# Reading a nanobody interface with Arabidopsis IPSP

The starting design is a nanobody that rests its three binding loops, CDR1, CDR2 and CDR3, against helices and an exposed strand of the metal-independent phosphoserine phosphatase (IPSP) of Arabidopsis thaliana.

Target sequence: MGHEWIDAEREFKWSEDVKVESEVTEIVLVRHGETTWNAAGRIQGQIESDLNEVGLKQAVAIAERLGKEERPVAVYSSDLKRAKDTALMIAKTCFCPEVIEVPDLKERHVGSLQGLYWKEGAEKEPEAYSAFFSSQNDLEIPGGGESFDQLADRSMDALEQIAKKHKGERVIVVTHGGVLRAIYLRITQASSAGKLLNASVNVVHLRDQKWIIDSWSDVSHLSSVGFLQRGFDGDAKP

Starting design: EVQLVESGGGVVQPGGSLRLSCAASGFTFSDYALYWYRQAAGIERELIASIYRGGSTNYVDSVKGRFTISRDNSENTMYLQMNSLRAEDTGLYYCAKESYRVYDSSGHTLEFDYWGQGTLVTVSS

The two are predicted to dock like this:
């Protein structure tokens, strides 16, 4: 009785006398592996496309890298198959028994552009194409598409909700180029997120209610597997 | 204890309107996105509307233009205004503060822990 009480009192005194480091929540954001439509230069948005052979190898490479790092306590993914398949590979290798599917992390709905090749977007759907590249953040893309603000609001809310559940912990989140771009722009207030490559690793921290970019667009694990240089399909310039 | 209590359901004719309410407690309401789901008999729950902290909203195609989600953070209450109701809108309506699905590493799905009893909407001619 007294032995355990004394230990607890000493721990209490220790915590009062030591400058407490702020809790840091680490979220490792992963863009899903390459799909058949990525390789074809075809606009997916919320249309399903499978990981291709390269994409599967990329998922293995991500999983092996993350399996050698500090183990995450959970793996999250969007509800789109390309993200779930990548997340399942990571979860197996990192020994996470569950994957948590988060619909708010799905790619931007890009309206009538979905299914088109990027090369034909401006000709076939000029209004939707113009809306996608517009600086007007509340402009919805014709054909049921989302504005940047709609995408960014749901992306940031999802990120904040995950962080609340994992205070001081490390988690993996598999999502899409458009979502990653929105997160980056909302955290940094920058005008561009740069290229967001398939199977890239992008690390953010939450400390004292402030988001910090720790690293961004890291593809160092893909040296032998390879990746498309073009970047993410939601924000890539032709 | 997190609680979400749905109300406002009832029987209406096609073309009618209903306003659903979701009274929330046990968490900081303004810190969360909020969601409406519906469940018809024999079908899985379907997410139909979302409202985010920044004010943005999203809807499934089948309700877009007819339903409006809103929130009053001072009253810890979310609403779903349903106009131009159709027979296929019949079902149990649920609110949630989370929109996720859990599955094991083999891909088998598990369910949410925070479902209330829902409020029944019946659209009948």
């Amino acid at each position: 009785m007294g032995h355990e009480w004394i230990d607890a009192e000493r721990e209490f005194k220790w915590s009062e006398d030591v400058k407490v480091e702020s809790e840091v929540t680490e979220i490792v954001l992963v863009r899903h592996g390459e799909t058949t439509w990525n390789a074809a230069g075809r606009i997916q948005g919320q249309i399903e496309s499978d990981l291709n052979e390269v994409g599967l190898k990329q998922a293995v490479a991500i999983a092996e890298r993350l399996g050698k790092e500090e183990r995450p306590v959970a793996v999250y993914s969007s509800d789109l198959k390309r993200a779930k398949d990548t997340a399942l590979m990571i979860a197996k290798t990192c020994f996470c028994p569950e994957v948590i599917e988060v619909p708010d992390l799905k790619e931007r709905h890009v309206g009538s552009l979905q299914g088109l090749y990027w090369k034909e977007g401006a000709e076939k759907e000029p209004e939707a194409y113009s809306a996608f590249f517009s600086s007007q953040n509340d402009l919805e893309i014709p054909g049921g598409g989302e504005s940047f603000d709609q995408l960014a609001d749901r992306s940031m809310d999802a990120l904040e909700q995950i962080a609340k559940k994992h205070k001081g912990e490390r988690v993996i989140v598999v999502t899409h180029g458009g979502v990653l771009r929105a997160i980056y722009l909302r955290i940094t207030q920058a005008s561009s997120a740069g290229k967001l490559l398939n199977a890239s690793v992008n690390v953010v921290h939450l400390r004292d209610q402030k988001w910090i970019i720790d690293s961004w667009s890291d593809v160092s694990h893909l040296s032998s597997v390879g990746f498309l240089q073009r970047g993410f399909d939601g924000d890539a310039k032709p | 204890e997190v609680q979400l209590v749905e109300s406002g359901g009832g029987v209406v004719q096609p073309g009618g309107s209903l306003r659903l309410s979701c009274a929330a407690s046990g968490f900081t309401f303004s810190d969360y996105a909020l969601y409406w789901y519906r469940q018809a008999a024999g079908i899985e729950r379907e997410l139909i509307a979302s409202i985010y902290r920044g004010g943005s909203t999203n809807y499934v195609d089948s309700v877009k233009g007819r339903f409006t989600i809103s929130r009053d953070n001072s009253e810890n209450t979310m609403y779903l205004q349903m106009n131009s109701l159709r027979a296929e809108d019949t079902g149990l309506y649920y609110c949630a503060k989370e929109s996720y699905r859990v599955y094991d590493s083999s891909g088998h799905t598990l369910e949410f822990d925070y479902w209330g009893q829902g409020t029944l909407v019946t659209v009948s001619s």

All structures and outcomes here are computed, and none has been confirmed by experiment. Numbering runs sequentially along each chain, without an antibody scheme. Residues belong to the binder unless marked as the target's.

Tyr35 and Tyr52 hydrogen-bond to target Asp104, while Arg53 forms a salt bridge with target Asp157. In CDR3, Arg101 and Tyr103 pair backbone to backbone with the target strand. Each new design is compared with the working design, the best so far.

## CDR3 and the acidic patch

Asp104Thr/Glu111Lys replaces an aspartate that grazes target Pro97 and Glu98 and a glutamate with no stable contact. Does this design gain or lose predicted affinity?

Result: Neither; predicted affinity is about the same, and the starting design stays. Thr104 and Lys111 remain as peripheral as their predecessors, which probably explains the tolerance.

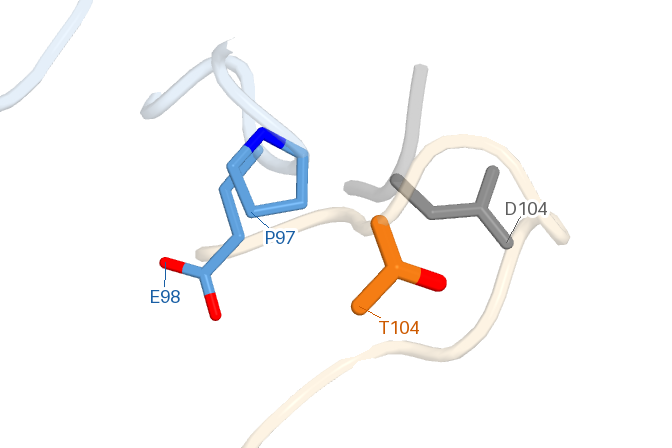
Asp104Thr beside target Pro97 and Glu98, with the old side chain gray, the new one orange and target residues blue. Here and below, any dashes link polar atoms that lie close in one sampled model; the text goes by what most predictions agree on, which may be fewer bonds.

Tyr35His/Ser56Asn/Asp104Tyr alters the peripheral Asp104 along with Tyr35, which hydrogen-bonds to target Asp104, and Ser56, which bonds to target Asp149 and Asp153. Is predicted binding lost?

Result: Yes, predicted binding declines sharply, and the mutations are dropped. The nanobody can no longer be placed reliably. Disrupted hydrogen bonding is a plausible cause, but no single mutation can be blamed.

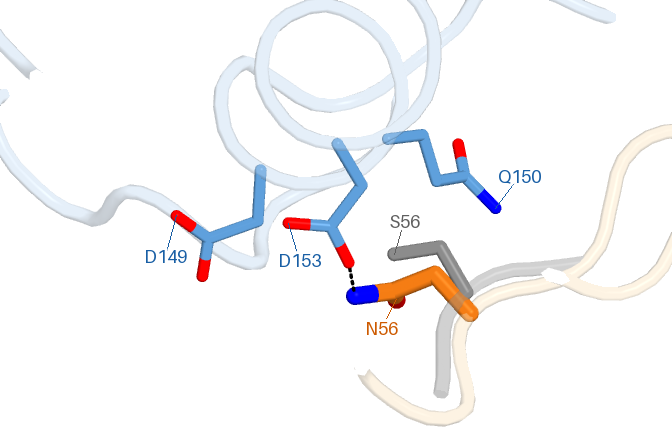
Ser56Asn with target Asp149, Gln150 and Asp153.

Ser99Arg/Gly107His replaces a serine that skims target Glu101, Val102 and Pro103 and a glycine with no lasting partner. How does predicted affinity change?

Result: Predicted affinity rises, and this becomes the working design. Arg99 lies against target Pro103 and forms a salt bridge with target Asp104, despite the nearby positive charge of target Lys106. His107 finds no partner, so the bridge is the likelier explanation, although neither mutation is tested alone.

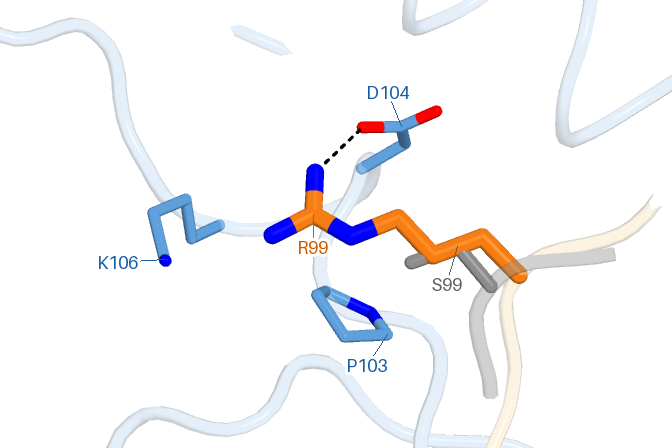
Ser99Arg with target Pro103, Asp104 and Lys106.

## CDR3 along the target strand

In Tyr100Trp/His108Thr, the outgoing tyrosine touches target Ile100 and Lys165, while the histidine has no stable contact. With only these differences, would predicted binding remain the same?

Result: Yes, predicted binding is roughly unchanged, and the working design stays. The larger Trp100 also reaches target Tyr76, Val102, Gln161 and Ile162, while Ala33 loses touch with target Asp157. Broader contact does not guarantee a gain.

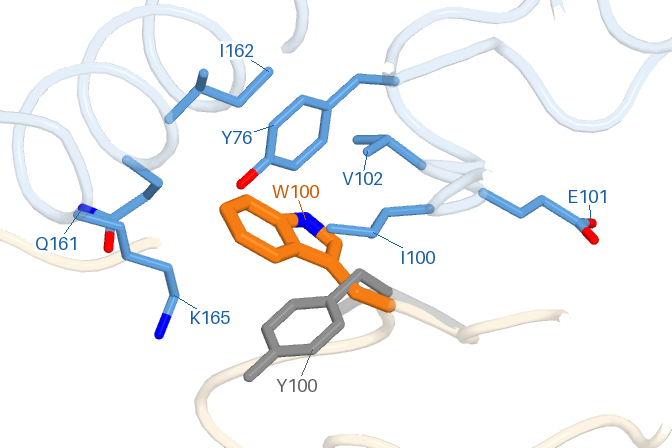
Tyr100Trp among target Tyr76, Ile100, Val102, Gln161, Ile162 and Lys165.

Asp104Thr now comes alone, replacing an aspartate that just brushes target Pro97. Does it sacrifice predicted binding strength?

Result: Yes, predicted strength falls, so Asp104 stays. Thr104 settles against target Glu98, and Asp113 gains a salt bridge with target Lys165. These contacts do not explain the decline, and the same mutation is tolerated alongside Glu111Lys in the starting design.

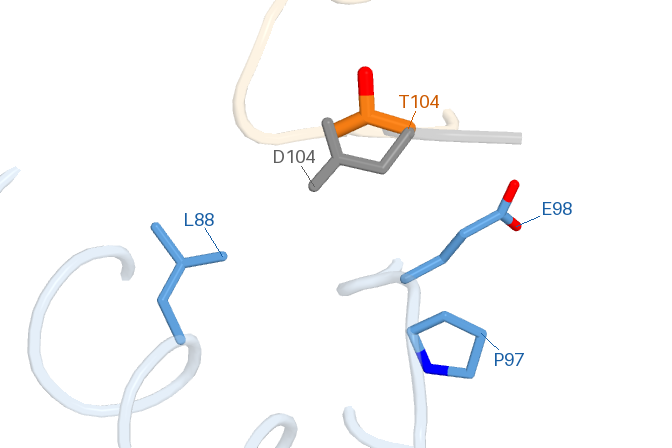
Asp104Thr with target Leu88, Pro97 and Glu98.

Leu110Thr puts a small polar side chain in place of a leucine with no regular target contact. Is affinity expected to rise or fall?

Result: Neither; expected affinity hardly moves, and the mutation is set aside. Contacts shift elsewhere, but Thr110 is also unengaged, consistent with the lack of effect.

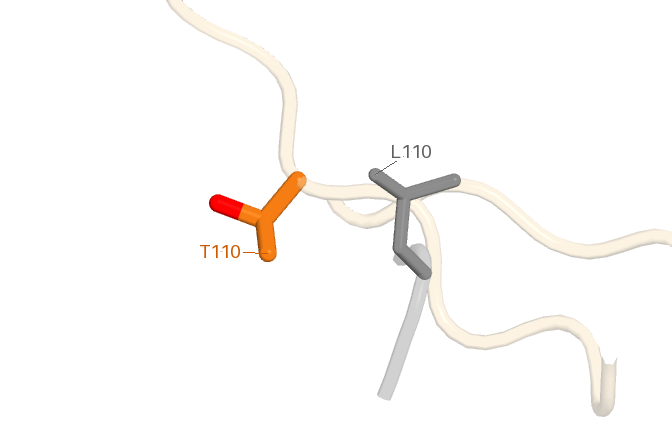
Leu110Thr, with the old binder overlaid on the new pose and no target residue near enough to draw.

## CDR1, CDR2 and CDR3 against the target helix

Tyr32Asp/Tyr52Trp changes Tyr32, which leans on target Gln161 and Lys164, and Tyr52, which bonds to target Asp104 and nestles against target Asp153, Arg154 and Asp157. Does modelled binding suffer?

Result: Yes, modelled binding falls steeply, and the pair is discarded. No dependable pose emerges. Tryptophan lacks tyrosine's hydroxyl and may crowd its site, while aspartate removes an aromatic surface; either could be responsible.

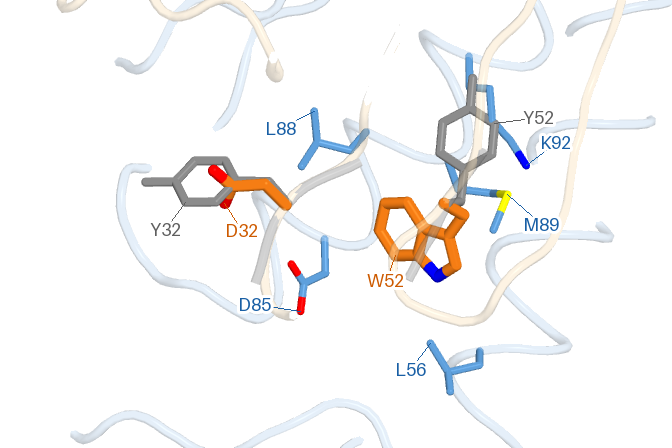
Tyr32Asp/Tyr52Trp, with the old binder overlaid on the new pose, and target Leu56, Asp85, Leu88, Met89 and Lys92.

Tyr100Trp/His108Thr/Thr109Leu replaces the tyrosine touching target Ile100 and Lys165, plus two residues without stable contacts. What happens to predicted affinity?

Result: Predicted affinity rises, and all three mutations enter the working design. Trp100 again spreads between strand and helix, Leu109 grazes target Glu101, and His107 now meets target Leu88. Only Thr109Leu separates this design from the neutral Tyr100Trp/His108Thr, so it helps in this setting, perhaps by repositioning the loop.

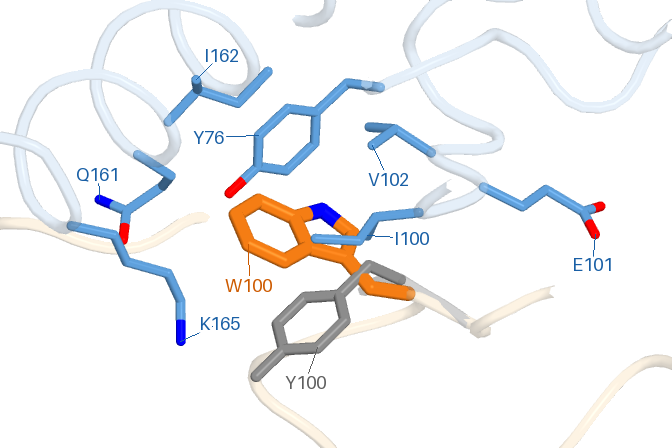
Tyr100Trp with target Tyr76, Ile100, Val102, Gln161, Ile162 and Lys165.

Asp31His/Arg99Ala replaces Asp31, which pairs with target Lys164 and bonds through its backbone to target Gln161, and Arg99, the partner of target Asp104. All else being equal, would computed binding stay the same?

Result: No, computed binding decreases greatly, and the working design stands. His31 and Ala99 make only glancing contacts. Losing the salt bridges probably matters, though the mutations' shares cannot be separated.

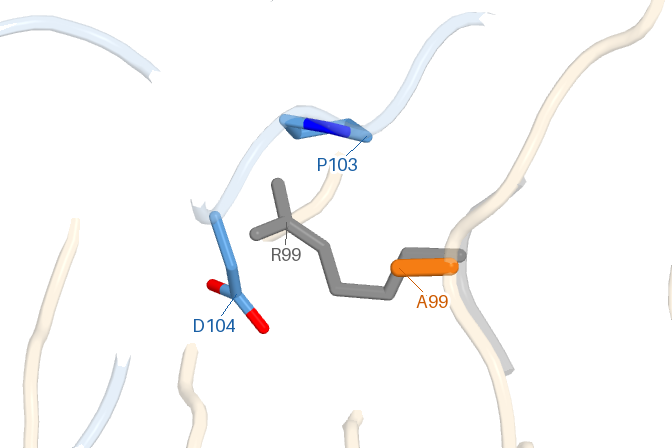
Arg99Ala with target Pro103 and Asp104.

## The CDR3 tip near target Leu88

His107Gly removes the side chain resting on target Leu88. Does it cost predicted strength?

Result: No, predicted strength is largely preserved, and the working design is unchanged. Gly107 only skims target Lys84 and Leu88, suggesting that the histidine contact is dispensable.

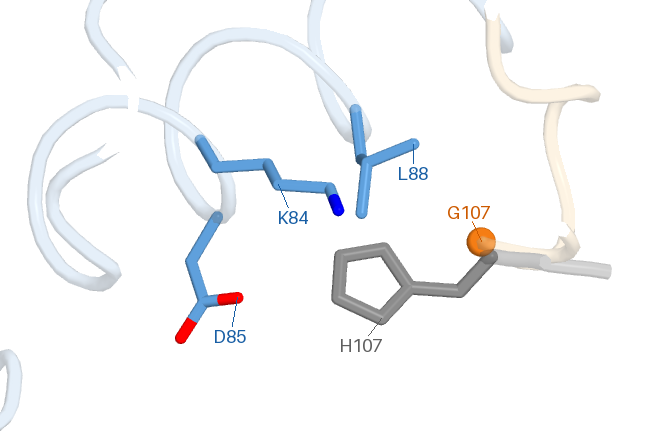
His107Gly with target Lys84, Asp85 and Leu88.

Leu109Thr/Leu110Thr replaces one leucine that grazes target Glu101 and another with no lasting partner. Does the design gain or lose modelled affinity?

Result: Neither; modelled affinity is similar, and the pair is not adopted. Neither threonine engages the target. His107 leaves target Leu88, while Tyr103 takes up that contact and hydrogen-bonds to target Ser77, possibly an even trade.

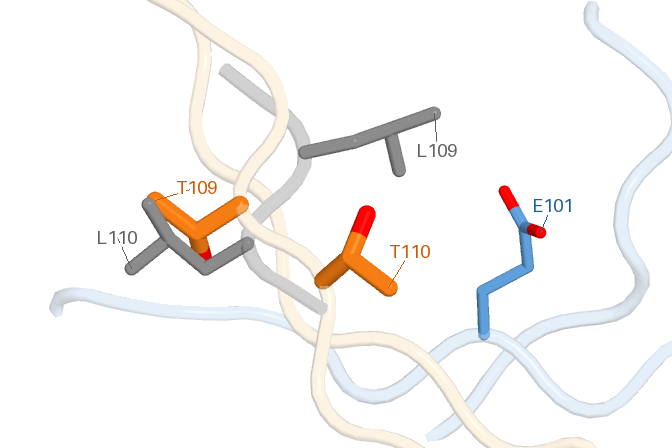
Leu109Thr/Leu110Thr with target Glu101.

His107Gly/Leu110Thr changes the histidine against target Leu88 and the unengaged Leu110. Is predicted binding lost?

Result: No, predicted binding holds about level, and the working design stays. Gly107 brushes target Leu88 and Thr110 remains free, so neither old side chain seems essential.

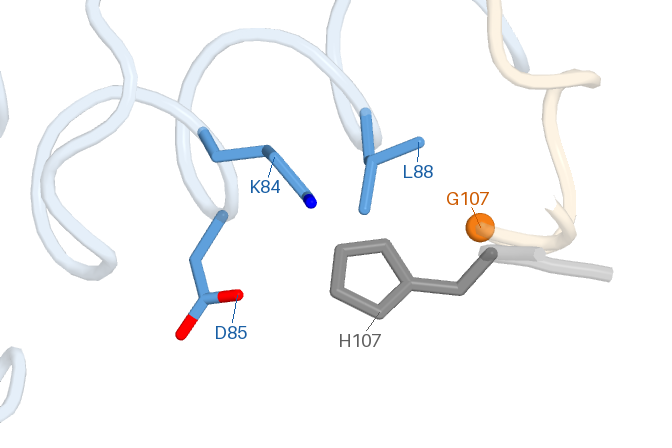
His107Gly near target Lys84, Asp85 and Leu88.

His107Gly/Leu109Thr/Leu110Thr combines these mutations, replacing the histidine on target Leu88, the leucine near target Glu101 and its free neighbor. How does predicted affinity respond?

Result: Predicted affinity rises, making this the working design. None of the new residues holds a stable contact, but Tyr103 gains target Ser77 and Leu88 as partners. Those contacts also appear with the neutral Leu109Thr/Leu110Thr, so they cannot fully explain the gain. A combined effect on loop shape is possible.

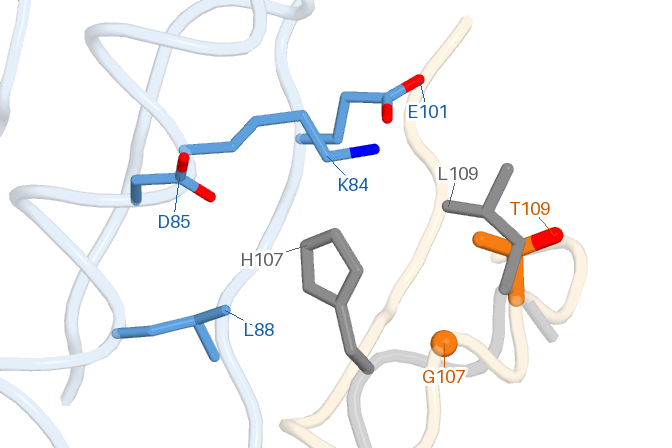
His107Gly/Leu109Thr with target Lys84, Asp85, Leu88 and Glu101.

Arg99Ser/Tyr103Ile replaces the arginine paired with target Asp104 and a tyrosine that touches target Leu88 and hydrogen-bonds to target Ser77 and the backbone of target Lys84. With nothing else changed, would predicted binding remain the same?

Result: No, predicted binding decreases, and the mutations are dropped. Ser99 touches target Pro103 but forms no salt bridge. Ile103 keeps the backbone pairing with target Val99 but loses the hydroxyl's bonds and the contact with target Leu88. Either mutation could contribute.

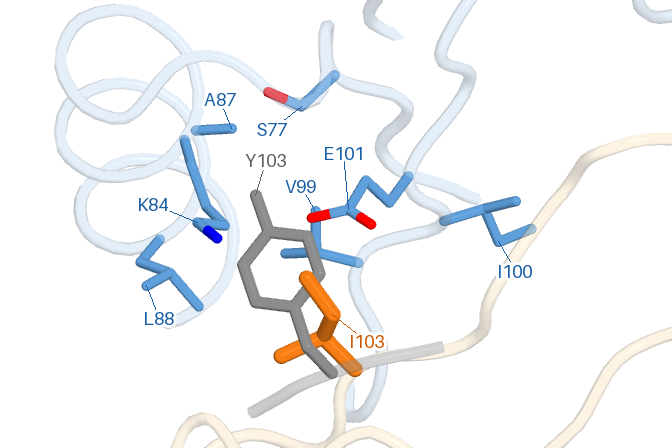
Tyr103Ile with target Ser77, Lys84, Leu88, Val99 and Glu101.

## The whole interface

The best design overall carries Ser99Arg/Tyr100Trp/His108Thr/Leu110Thr, with positions 107 and 109 back at their starting residues. Its interface is confidently modelled, and it is predicted to bind far better than the start.

Final design: EVQLVESGGGVVQPGGSLRLSCAASGFTFSDYALYWYRQAAGIERELIASIYRGGSTNYVDSVKGRFTISRDNSENTMYLQMNSLRAEDTGLYYCAKERWRVYDSSGTTTEFDYWGQGTLVTVSS

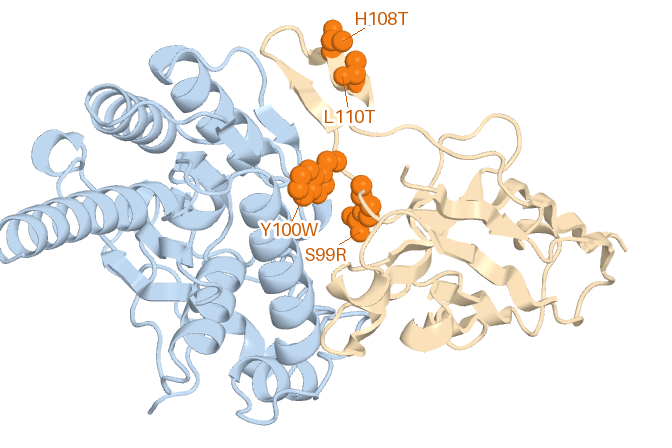
The final complex, with the target pale blue, the binder pale orange and side chains that differ from the start as orange spheres.

The predictions favor a binder that surrounds target Asp104 with tyrosine hydroxyls at 35 and 52 and a long positive side chain at 99. Along the helix, they favor keeping a small polar Ser56 and matching charges: Arg53 with target Asp157, Asp31 with target Lys164, and Glu98 with target Lys165. Along the strand, the preferred design pairs its backbone through 101 and 103, with a broad aromatic at 100 and a hydrogen-bonding aromatic at 103.

Positions 107 to 110 end up as glycine and threonines and, like Trp100, are best judged in combination. The predictions argue against Asp104Thr alone in a binder carrying Arg99, and against combinations that remove Arg99 or disturb the tyrosines facing target Asp104.